Biochemist: How does a small protein grip a surface where greasy side chains lie among arginines, a lysine and an exposed strand edge? That is the problem posed by this Asp23/Gls24 family envelope stress response protein from a Candidatus Acetothermia bacterium.

The target sequence: MAEARVEVQLPFGRLVLRPEVLAAIVGKTVDQIEGVKLWHPKGFMGVLGGESGVELDFPEPGVISVNVKIAVMYGYPVHEVAQGVQQAVREALEGFAGVRAKEVNVYVQEVFLPELELEGGEDAAE

The starting minibinder: DLELKVRDGDDVLFRIRQDEEGNRVTFTASVGPGAKKSVVEEALREFLRRIPRPFIRRIFRAFMRRFLRILDFLLDEDDENDLFFEIEAEAELQ

This is the structural model for those sequences.
């Protein structure tokens, strides 16, 4: 992985952001959205080093394009959730990193079941 | 070059490096696995006192404001930092 950099103009000079920082912002943003989680390759594909559901492109200085793969919890409206992810990711990248998000593409890779509500019988007793 | 590393369980690095003639300065701030926000903040306070030139200290503080905003977003409470997080900035003096 080349250390591609995103340059953002500041009054004192240029800020250089590493792609890993931007990917972390995207991942954290997705993790904060109810009914959604970032998709990760599993099993054999995960062992091969396919690690992130976040892909970044840098078409111009200070501009970013994002492809994000998500999993949506069963029972949530997939189209509305994907649109919410798209907007939240755009806002986080622009707000925290100061980049302009040209595209934020959201791909729903799977639907997963709600987490079991069992706290191991501890819910009432503890 | 001015550098502060915290290595006892928390990998925090702040660095100010000047290029050849001192006309350009590079700032680096990084956090490794296991670091907590309180350690980063304490290290920052100490590092700022070690910067001798007020102008450089002022622009480093502006750089660190961006770094801390991002860090605060990524590390909500006493979450363990699982990733290497680093930002850099370049500034021209003159």
């Amino acid at each position: 992985m080349a250390e591609a950099r995103v340059e953002v103009q500041l009054p004192f000079g240029r800020l250089v952001l590493r792609p890993e920082v931007l990917a972390a912002i995207v991942g954290k943003t997705v993790d904060q959205i109810e009914g959604v989680k970032l998709w990760h390759p599993k099993g054999f594909m995960g062992v091969l080093g396919g690690e992130s559901g976040v892909e970044l492109d840098f078409p111009e200085p200070g501009v970013i394009s994002v492809n994000v793969k998500i999993a949506v919890m069963y029972g949530y409206p997939v189209h509305e959730v994907a649109q919410g992810v798209q907007q939240a990711v755009r806002e986080a990248l622009e707000g925290f990193a100061g980049v302009r998000a040209k595209e934020v593409n959201v791909y729903v890779q799977e639907v997963f079941l709600p987490e079991l509500e069992l706290e191991g019988g501890e819910d009432a007793a503890e | 070059d001015l550098e502060l590393k915290v290595r006892d369980g928390d990998d925090v690095l702040f660095r100010i490096r000047q290029d050849e003639e001192g006309n350009r300065v590079t700032f680096t701030a990084s956090v490794g696995p296991g670091a907590k926000k309180s350690v980063v903040e304490e290290a920052l306070r100490e590092f700022l006192r070690r910067i001798p030139r007020p102008f450089i200290r002022r622009i480093f503080r502006a750089f660190m404001r961006r770094f801390l905003r991002i860090l605060d977003f990524l590390l909500d409470e006493d979450d363990e930092n699982d990733l290497f997080f680093e930002i850099e900035a370049e500034a021209e003096l003159q």

Structural biologist: The binder lays its second helix against the target's nonpolar patch and pairs its fourth strand with that edge. Every structure here, and every gain, loss or tie, is a computed estimate, not a measurement.

Biochemist: Mutations are always in the binder, and each mutant is compared with the parent, the best design so far. What about F84→W with E86→W?

Structural biologist: Both original residues lean on target R18, and E86 forms a salt bridge with it. The mutant ranks about level, so the parent stays. W86 still meets R18 while W84 has no lasting contact, suggesting that the bridge is dispensable here.

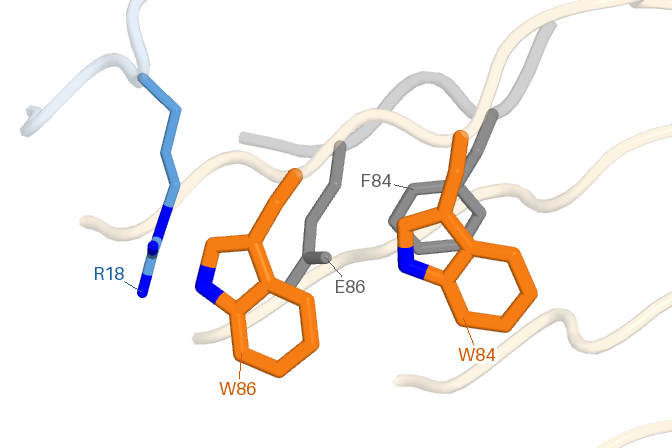
F84→W and E86→W near R18, with old side chains gray, new ones orange and target residues blue. These views use one predicted model apiece and draw its polar contacts as dashes; a bond that most other predictions lack is treated as absent in the text.

Biochemist: And I70→L with L74→Y?

Structural biologist: In the helix, I70 rests on target I25 and F96, and L74 on A24 and I25. Predicted affinity falls sharply. No reliable complex emerges; perhaps tyrosine is too large for this patch.

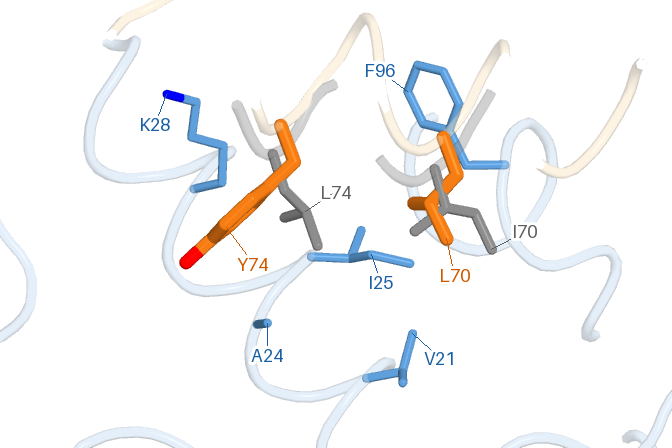
I70→L and L74→Y with target V21, A24, I25, K28 and F96.

Biochemist: F73→Y with L74→E?

Structural biologist: F73 lies against target I25, K28, Q32 and F96, beside L74's nonpolar seat. This mutant scores far below the parent. Its placement is uncertain, but burying a carboxylate against alanine and isoleucine would plausibly be costly.

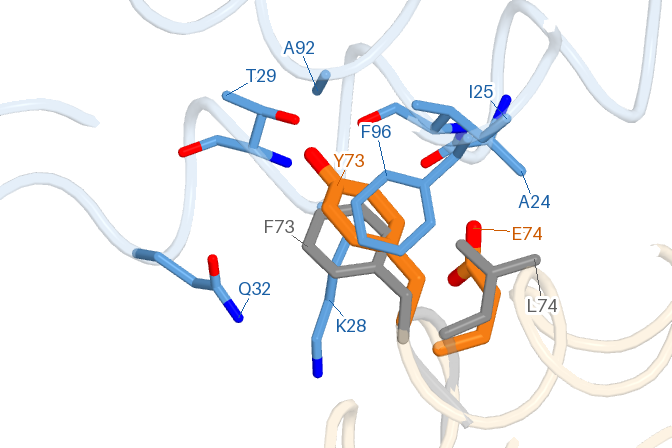
F73→Y and L74→E laid onto the parent's pose, with target A24, I25, K28, T29, Q32 and F96.

Biochemist: What of L74→Y with A91→R and E92→A?

Structural biologist: L74 covers target A24 and I25, while A91 meets F12 and E92 only grazes it. Computed binding goes down steeply, with no trustworthy arrangement. Tyrosine at 74 recurs and is suspect, though it never appears alone.

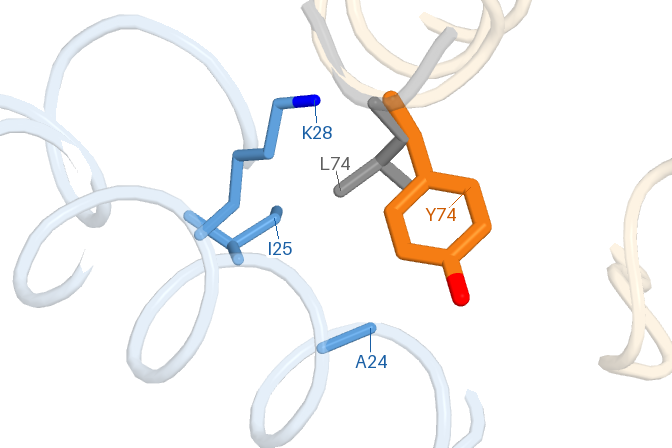
L74→Y with target A24, I25 and K28.

Biochemist: F73→Y, L74→F and I87→L together?

Structural biologist: The first two sit around target I25, and I87 brushes L15, V16, L17 and V21. The mutant ranks lower. The docking is again unresolved, so crowding by a ring at 74 is only a guess.

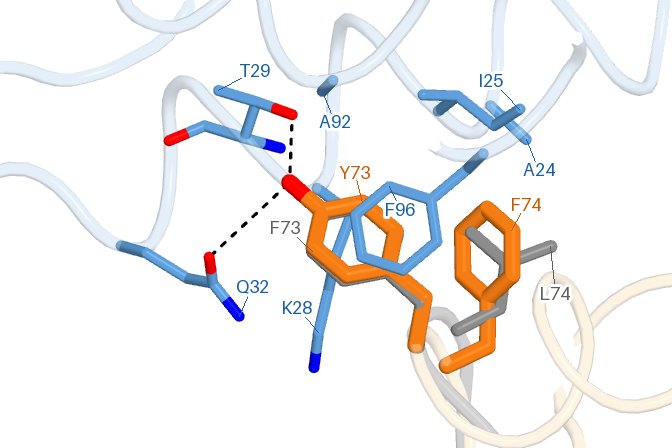
F73→Y and L74→F with target A24, I25, K28, T29, Q32 and F96.

Biochemist: And I16→M, F73→Y and F85→L?

Structural biologist: Binder I16 makes no stable target contact, F73 spans target I25, K28, Q32 and F96, and F85 covers V21. Predicted affinity rises, and this becomes the parent. Y73 keeps the ring's contacts and adds hydrogen bonds to T29 and Q32; L85 only skims V21, and M16 stays clear. The hydroxyl probably helps by reaching the patch's polar rim, in which case the earlier Y73 mutants suffered from their accompanying mutations.

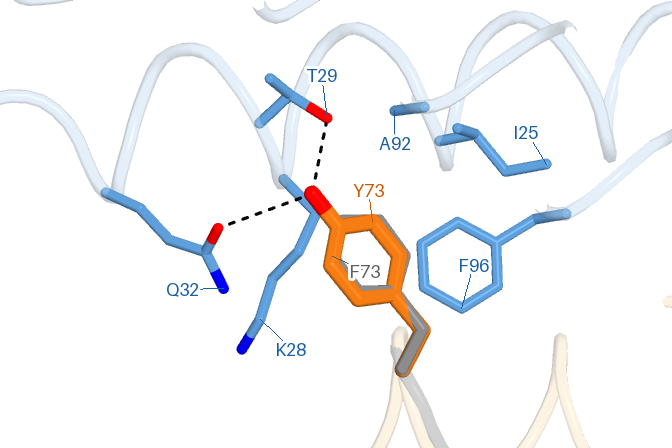
F73→Y with target I25, K28, T29, Q32 and F96.

Biochemist: I59→V with E88→I?

Structural biologist: I59 grazes target F12. E88 now forms a salt bridge with R5, besides its backbone hydrogen bond to V16. Computed binding is essentially unchanged, and neither mutation is kept. I88 loses the bridge but preserves the backbone bond, while V59 settles against F12. Either the bridge matters little or the changes offset each other.

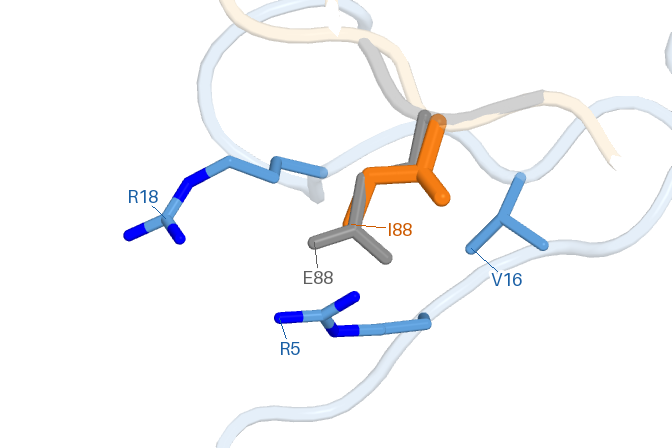
E88→I with target R5, V16 and R18.

Biochemist: What about L83→K with E92→P?

Structural biologist: L83, in a loop, lightly touches target A24, and E92 has no persistent partner. The mutant scores far above the parent and replaces it. K83 rests on A24, and P92 brushes F12 and G13. Binder L85 also settles onto V21, and E86 gains a backbone hydrogen bond to R18, though R66 loses one to F96. Better seating of the strand may explain the gain, but neither mutation can be credited separately.

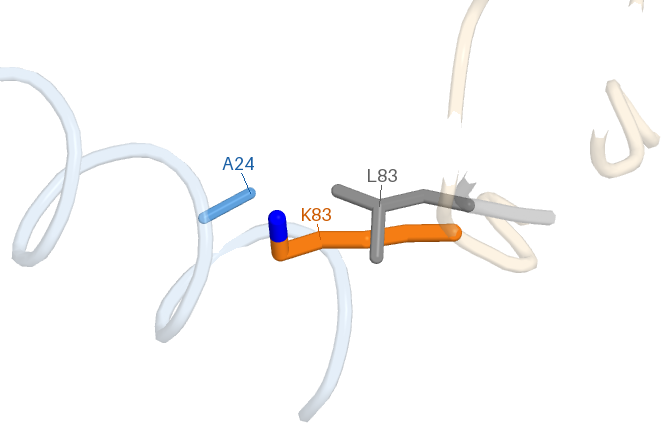
L83→K with target A24.

Biochemist: From that parent, L74→I, D76→G and E88→R?

Structural biologist: L74 now reaches target A24, I25 and K28, D76 has no regular partner, and E88 pairs with R5 and V16. The combination is computed to be unfavorable. I74 loses K28, and R88 keeps the backbone bond but puts positive charge near R5. Repulsion and poorer packing could both contribute.

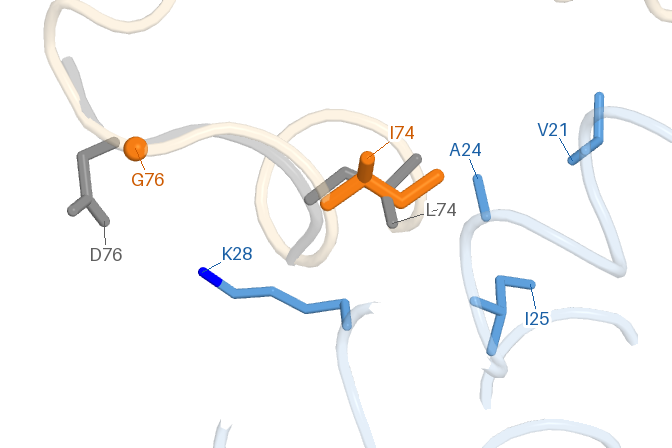
L74→I and D76→G with target V21, A24, I25 and K28.

Biochemist: R69→D, E88→Q and A89→I?

Structural biologist: R69 lies on target F96 and hydrogen-bonds to the G95 backbone, E88 bridges to R5, and A89 skims R14 and L15. Predicted affinity falls a long way. D69 hardly reaches F96 and loses the hydrogen bond, Q88 loses the bridge, and I89 meets F12. Since isoleucine at 88 was tolerated earlier, I suspect the short aspartate, which cannot donate to a carbonyl, or the added bulk at 89.

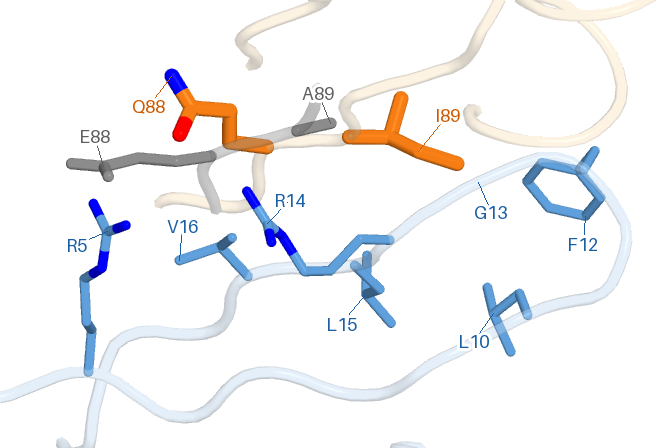
E88→Q and A89→I with target R5, F12, R14, L15 and V16.

Biochemist: How about R66→E, E86→D and A91→L?

Structural biologist: R66 touches target L15 and hydrogen-bonds to the A97 backbone, E86 holds R18, and A91 grazes F12 and G13. The mutant ranks much lower. E66 and L91 both meet F12, while binder F63 loses L10, F12 and G13, and D86 gives up the backbone bond to R18. Lost hydrogen bonds and crowding around F12 are plausible causes.

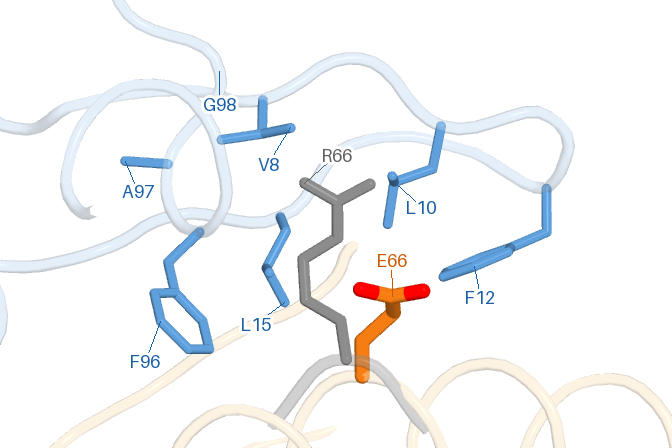
R66→E with target F12, L15, F96 and A97.

Biochemist: A62→L with E88→R?

Structural biologist: A62 sits against target F12, and E88 has its bridge to R5. Computed binding goes down. L62 still meets F12, and R88 keeps its bond to V16 but approaches R18, so like charges may be responsible.

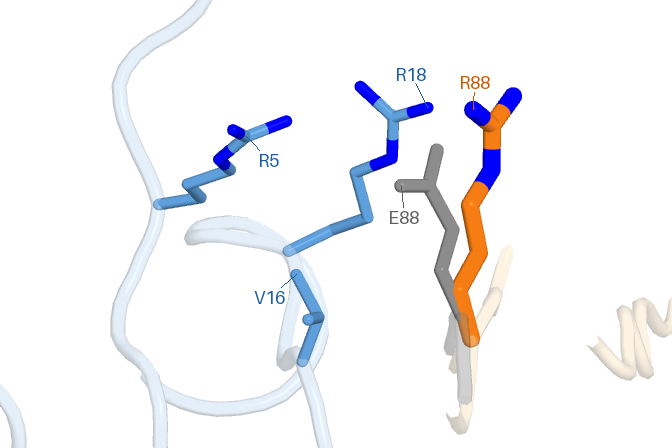
E88→R with target R5, V16 and R18.

Biochemist: K83→L, L85→F and E86→F?

Structural biologist: The old residues contact target A24, V21 and R18, respectively. This scores far below the parent. L83 and F85 make only glancing contact, and F86 touches R18 without the backbone bond. Tryptophan at 86 was tolerated in the starting design, so the cause may be a loosening of this whole stretch rather than that ring alone.

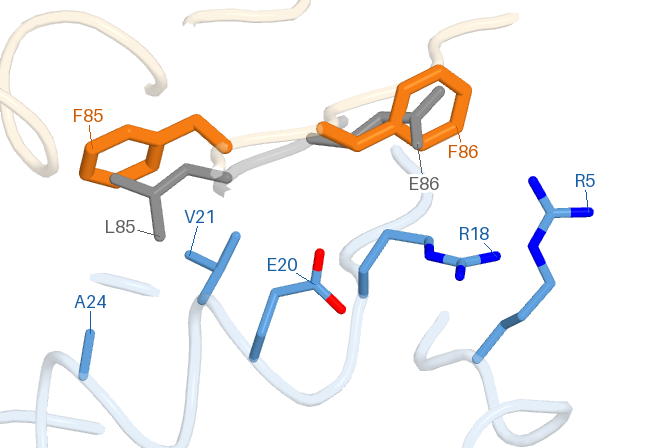
L85→F and E86→F with target R18, E20, V21 and A24.

Biochemist: And K36→R with E88→R?

Structural biologist: K36 has no lasting contact with the target, whereas E88 engages R5 and V16. The pair is computed to be strongly unfavorable. R36 stays clear, R88 again nears target R18, and binder E86 loses its backbone bond there. Repulsion fits every R88 mutant, though the contacts don't fully explain the size of this drop.

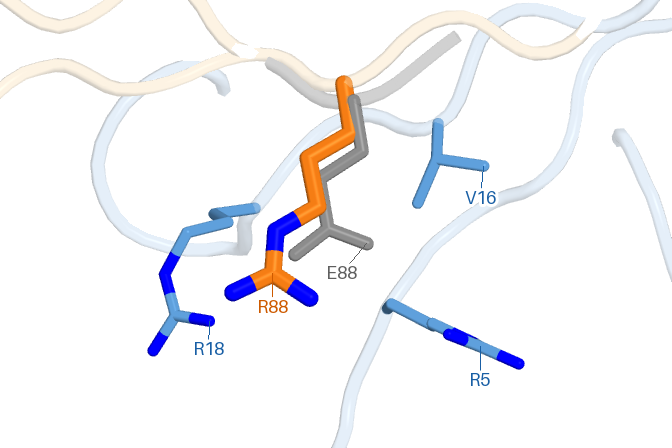
E88→R with target R5, V16 and R18.

Biochemist: What about Y73→L with E88→Y?

Structural biologist: Y73 combines ring packing with hydrogen bonds to target T29 and Q32, and E88 bridges to R5. Predicted affinity falls markedly. L73 keeps I25, K28 and F96 but has no hydrogen-bonding group, while Y88 trades the bridge for packing against V16. Nonpolar contact alone seems a poor substitute.

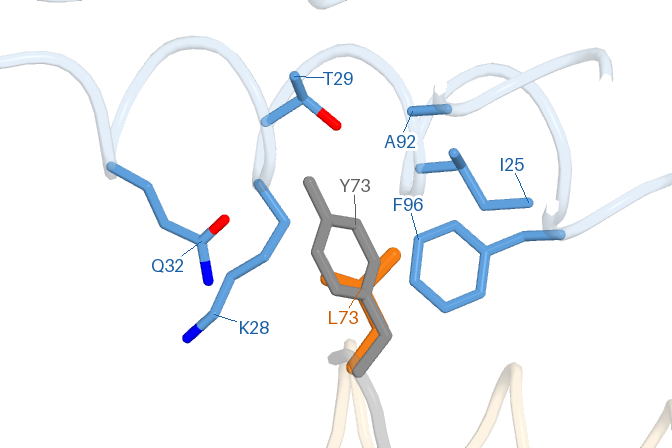
Y73→L with target I25, K28, T29, Q32 and F96.

Biochemist: Y73→M with K83→G?

Structural biologist: Y73 is bonded to target T29 and Q32, and K83 rests on A24. The mutant ranks far lower. M73 fills much of the same site without those bonds, G83 has no stable contact, and binder E86 loses its backbone bond to R18. Both the missing hydroxyl and a floppier loop could matter.

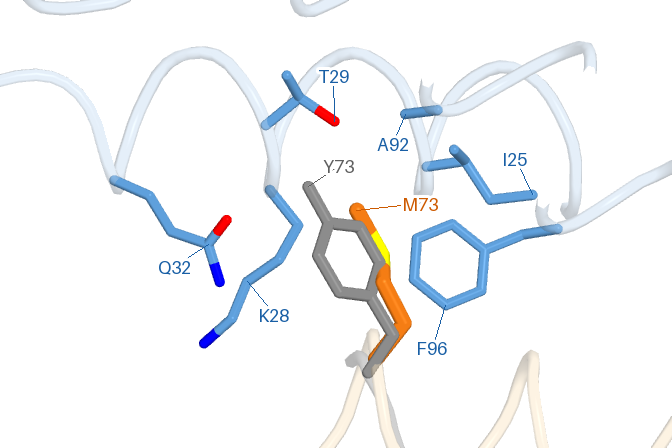
Y73→M with target I25, K28, T29, Q32 and F96.

Biochemist: A62→Y with L85→Y?

Structural biologist: A62 meets target F12, and L85 meets V21. Computed binding goes down substantially. Y62 additionally reaches L10 and Y85 reaches A24, but binder K83 loses A24, L74 loses K28, and E86 loses its backbone bond. The larger rings seem to displace their neighbors.

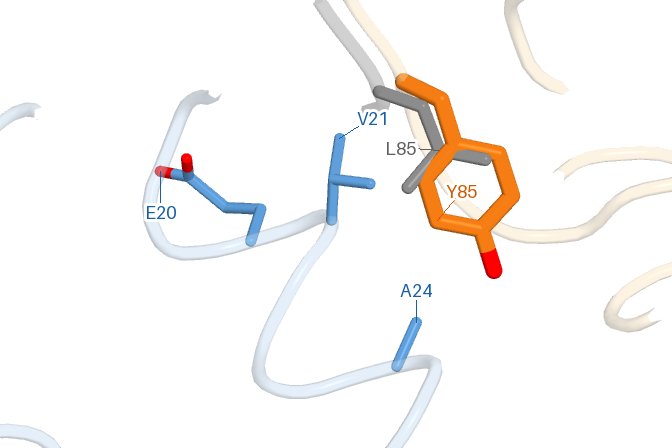
L85→Y with target E20, V21 and A24.

Biochemist: And F63→W with I87→T?

Structural biologist: F63 nestles among target L10, F12, G13, R14 and L15, and I87 lies against L15 and L17. The mutant scores far below the parent. Both replacements merely brush the target, and binder I70 loses V21 and I25. An oversized ring and a smaller, polar strand residue probably disrupt the shared hydrophobic core.

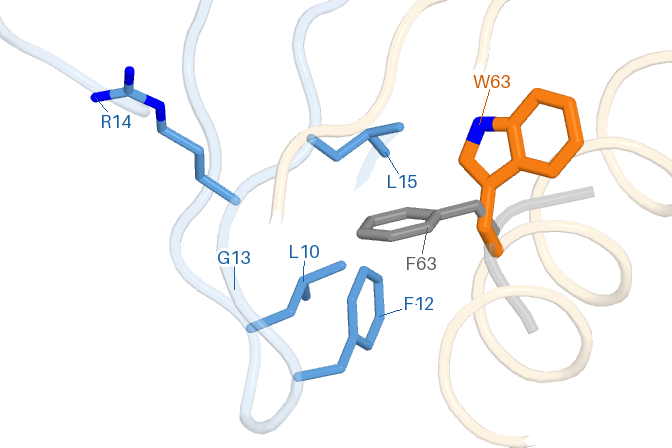
F63→W with target L10, F12, G13, R14 and L15.

Biochemist: Which design comes out best overall?

Structural biologist: The one carrying I16→M, F73→Y, L83→K, F85→L and E92→P. It ranks far above the start, with a confidently predicted interface.

Its sequence: DLELKVRDGDDVLFRMRQDEEGNRVTFTASVGPGAKKSVVEEALREFLRRIPRPFIRRIFRAFMRRFLRILDYLLDEDDENDKFLEIEAEAPLQ

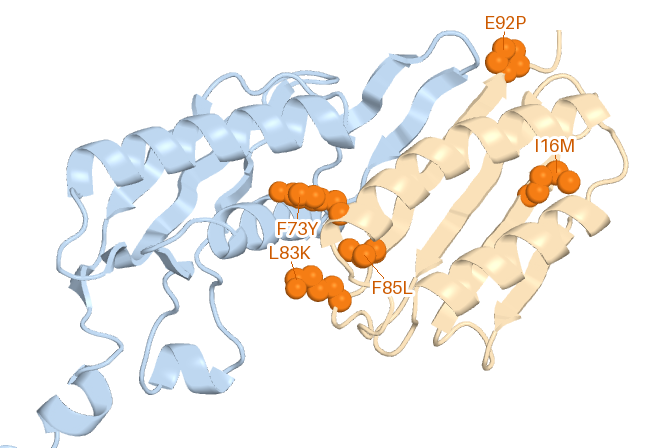
The final complex, with the target pale blue, the binder pale orange and side chains that differ from the start as orange spheres.

Biochemist: So what does this target want from a binder?

Structural biologist: The mutations come in groups, so each preference is an inference. On the binder's helix, the predictions favor a small A62 and a snug F63 at the target's F12 loop, and aliphatic I70 and L74 around I25. They also favor R66 and R69 bonding to the backbone of target A97 and G95, and Y73 reaching T29 and Q32.

Along the binder's loop and strand, they favor K83 against target A24, L85 on V21, and I87 against L15 and L17, with P92 further along. Binder E86, E88 and E90 pair with the backbone of target R18, V16 and R14, and their charge suits this arginine-rich edge, although not every salt bridge appears essential.

The things to avoid are rings or charge at binder position 74, arginine at 88, acids at 66 and 69, loss of the tyrosine at 73, and extra bulk at 62, 63 or 85.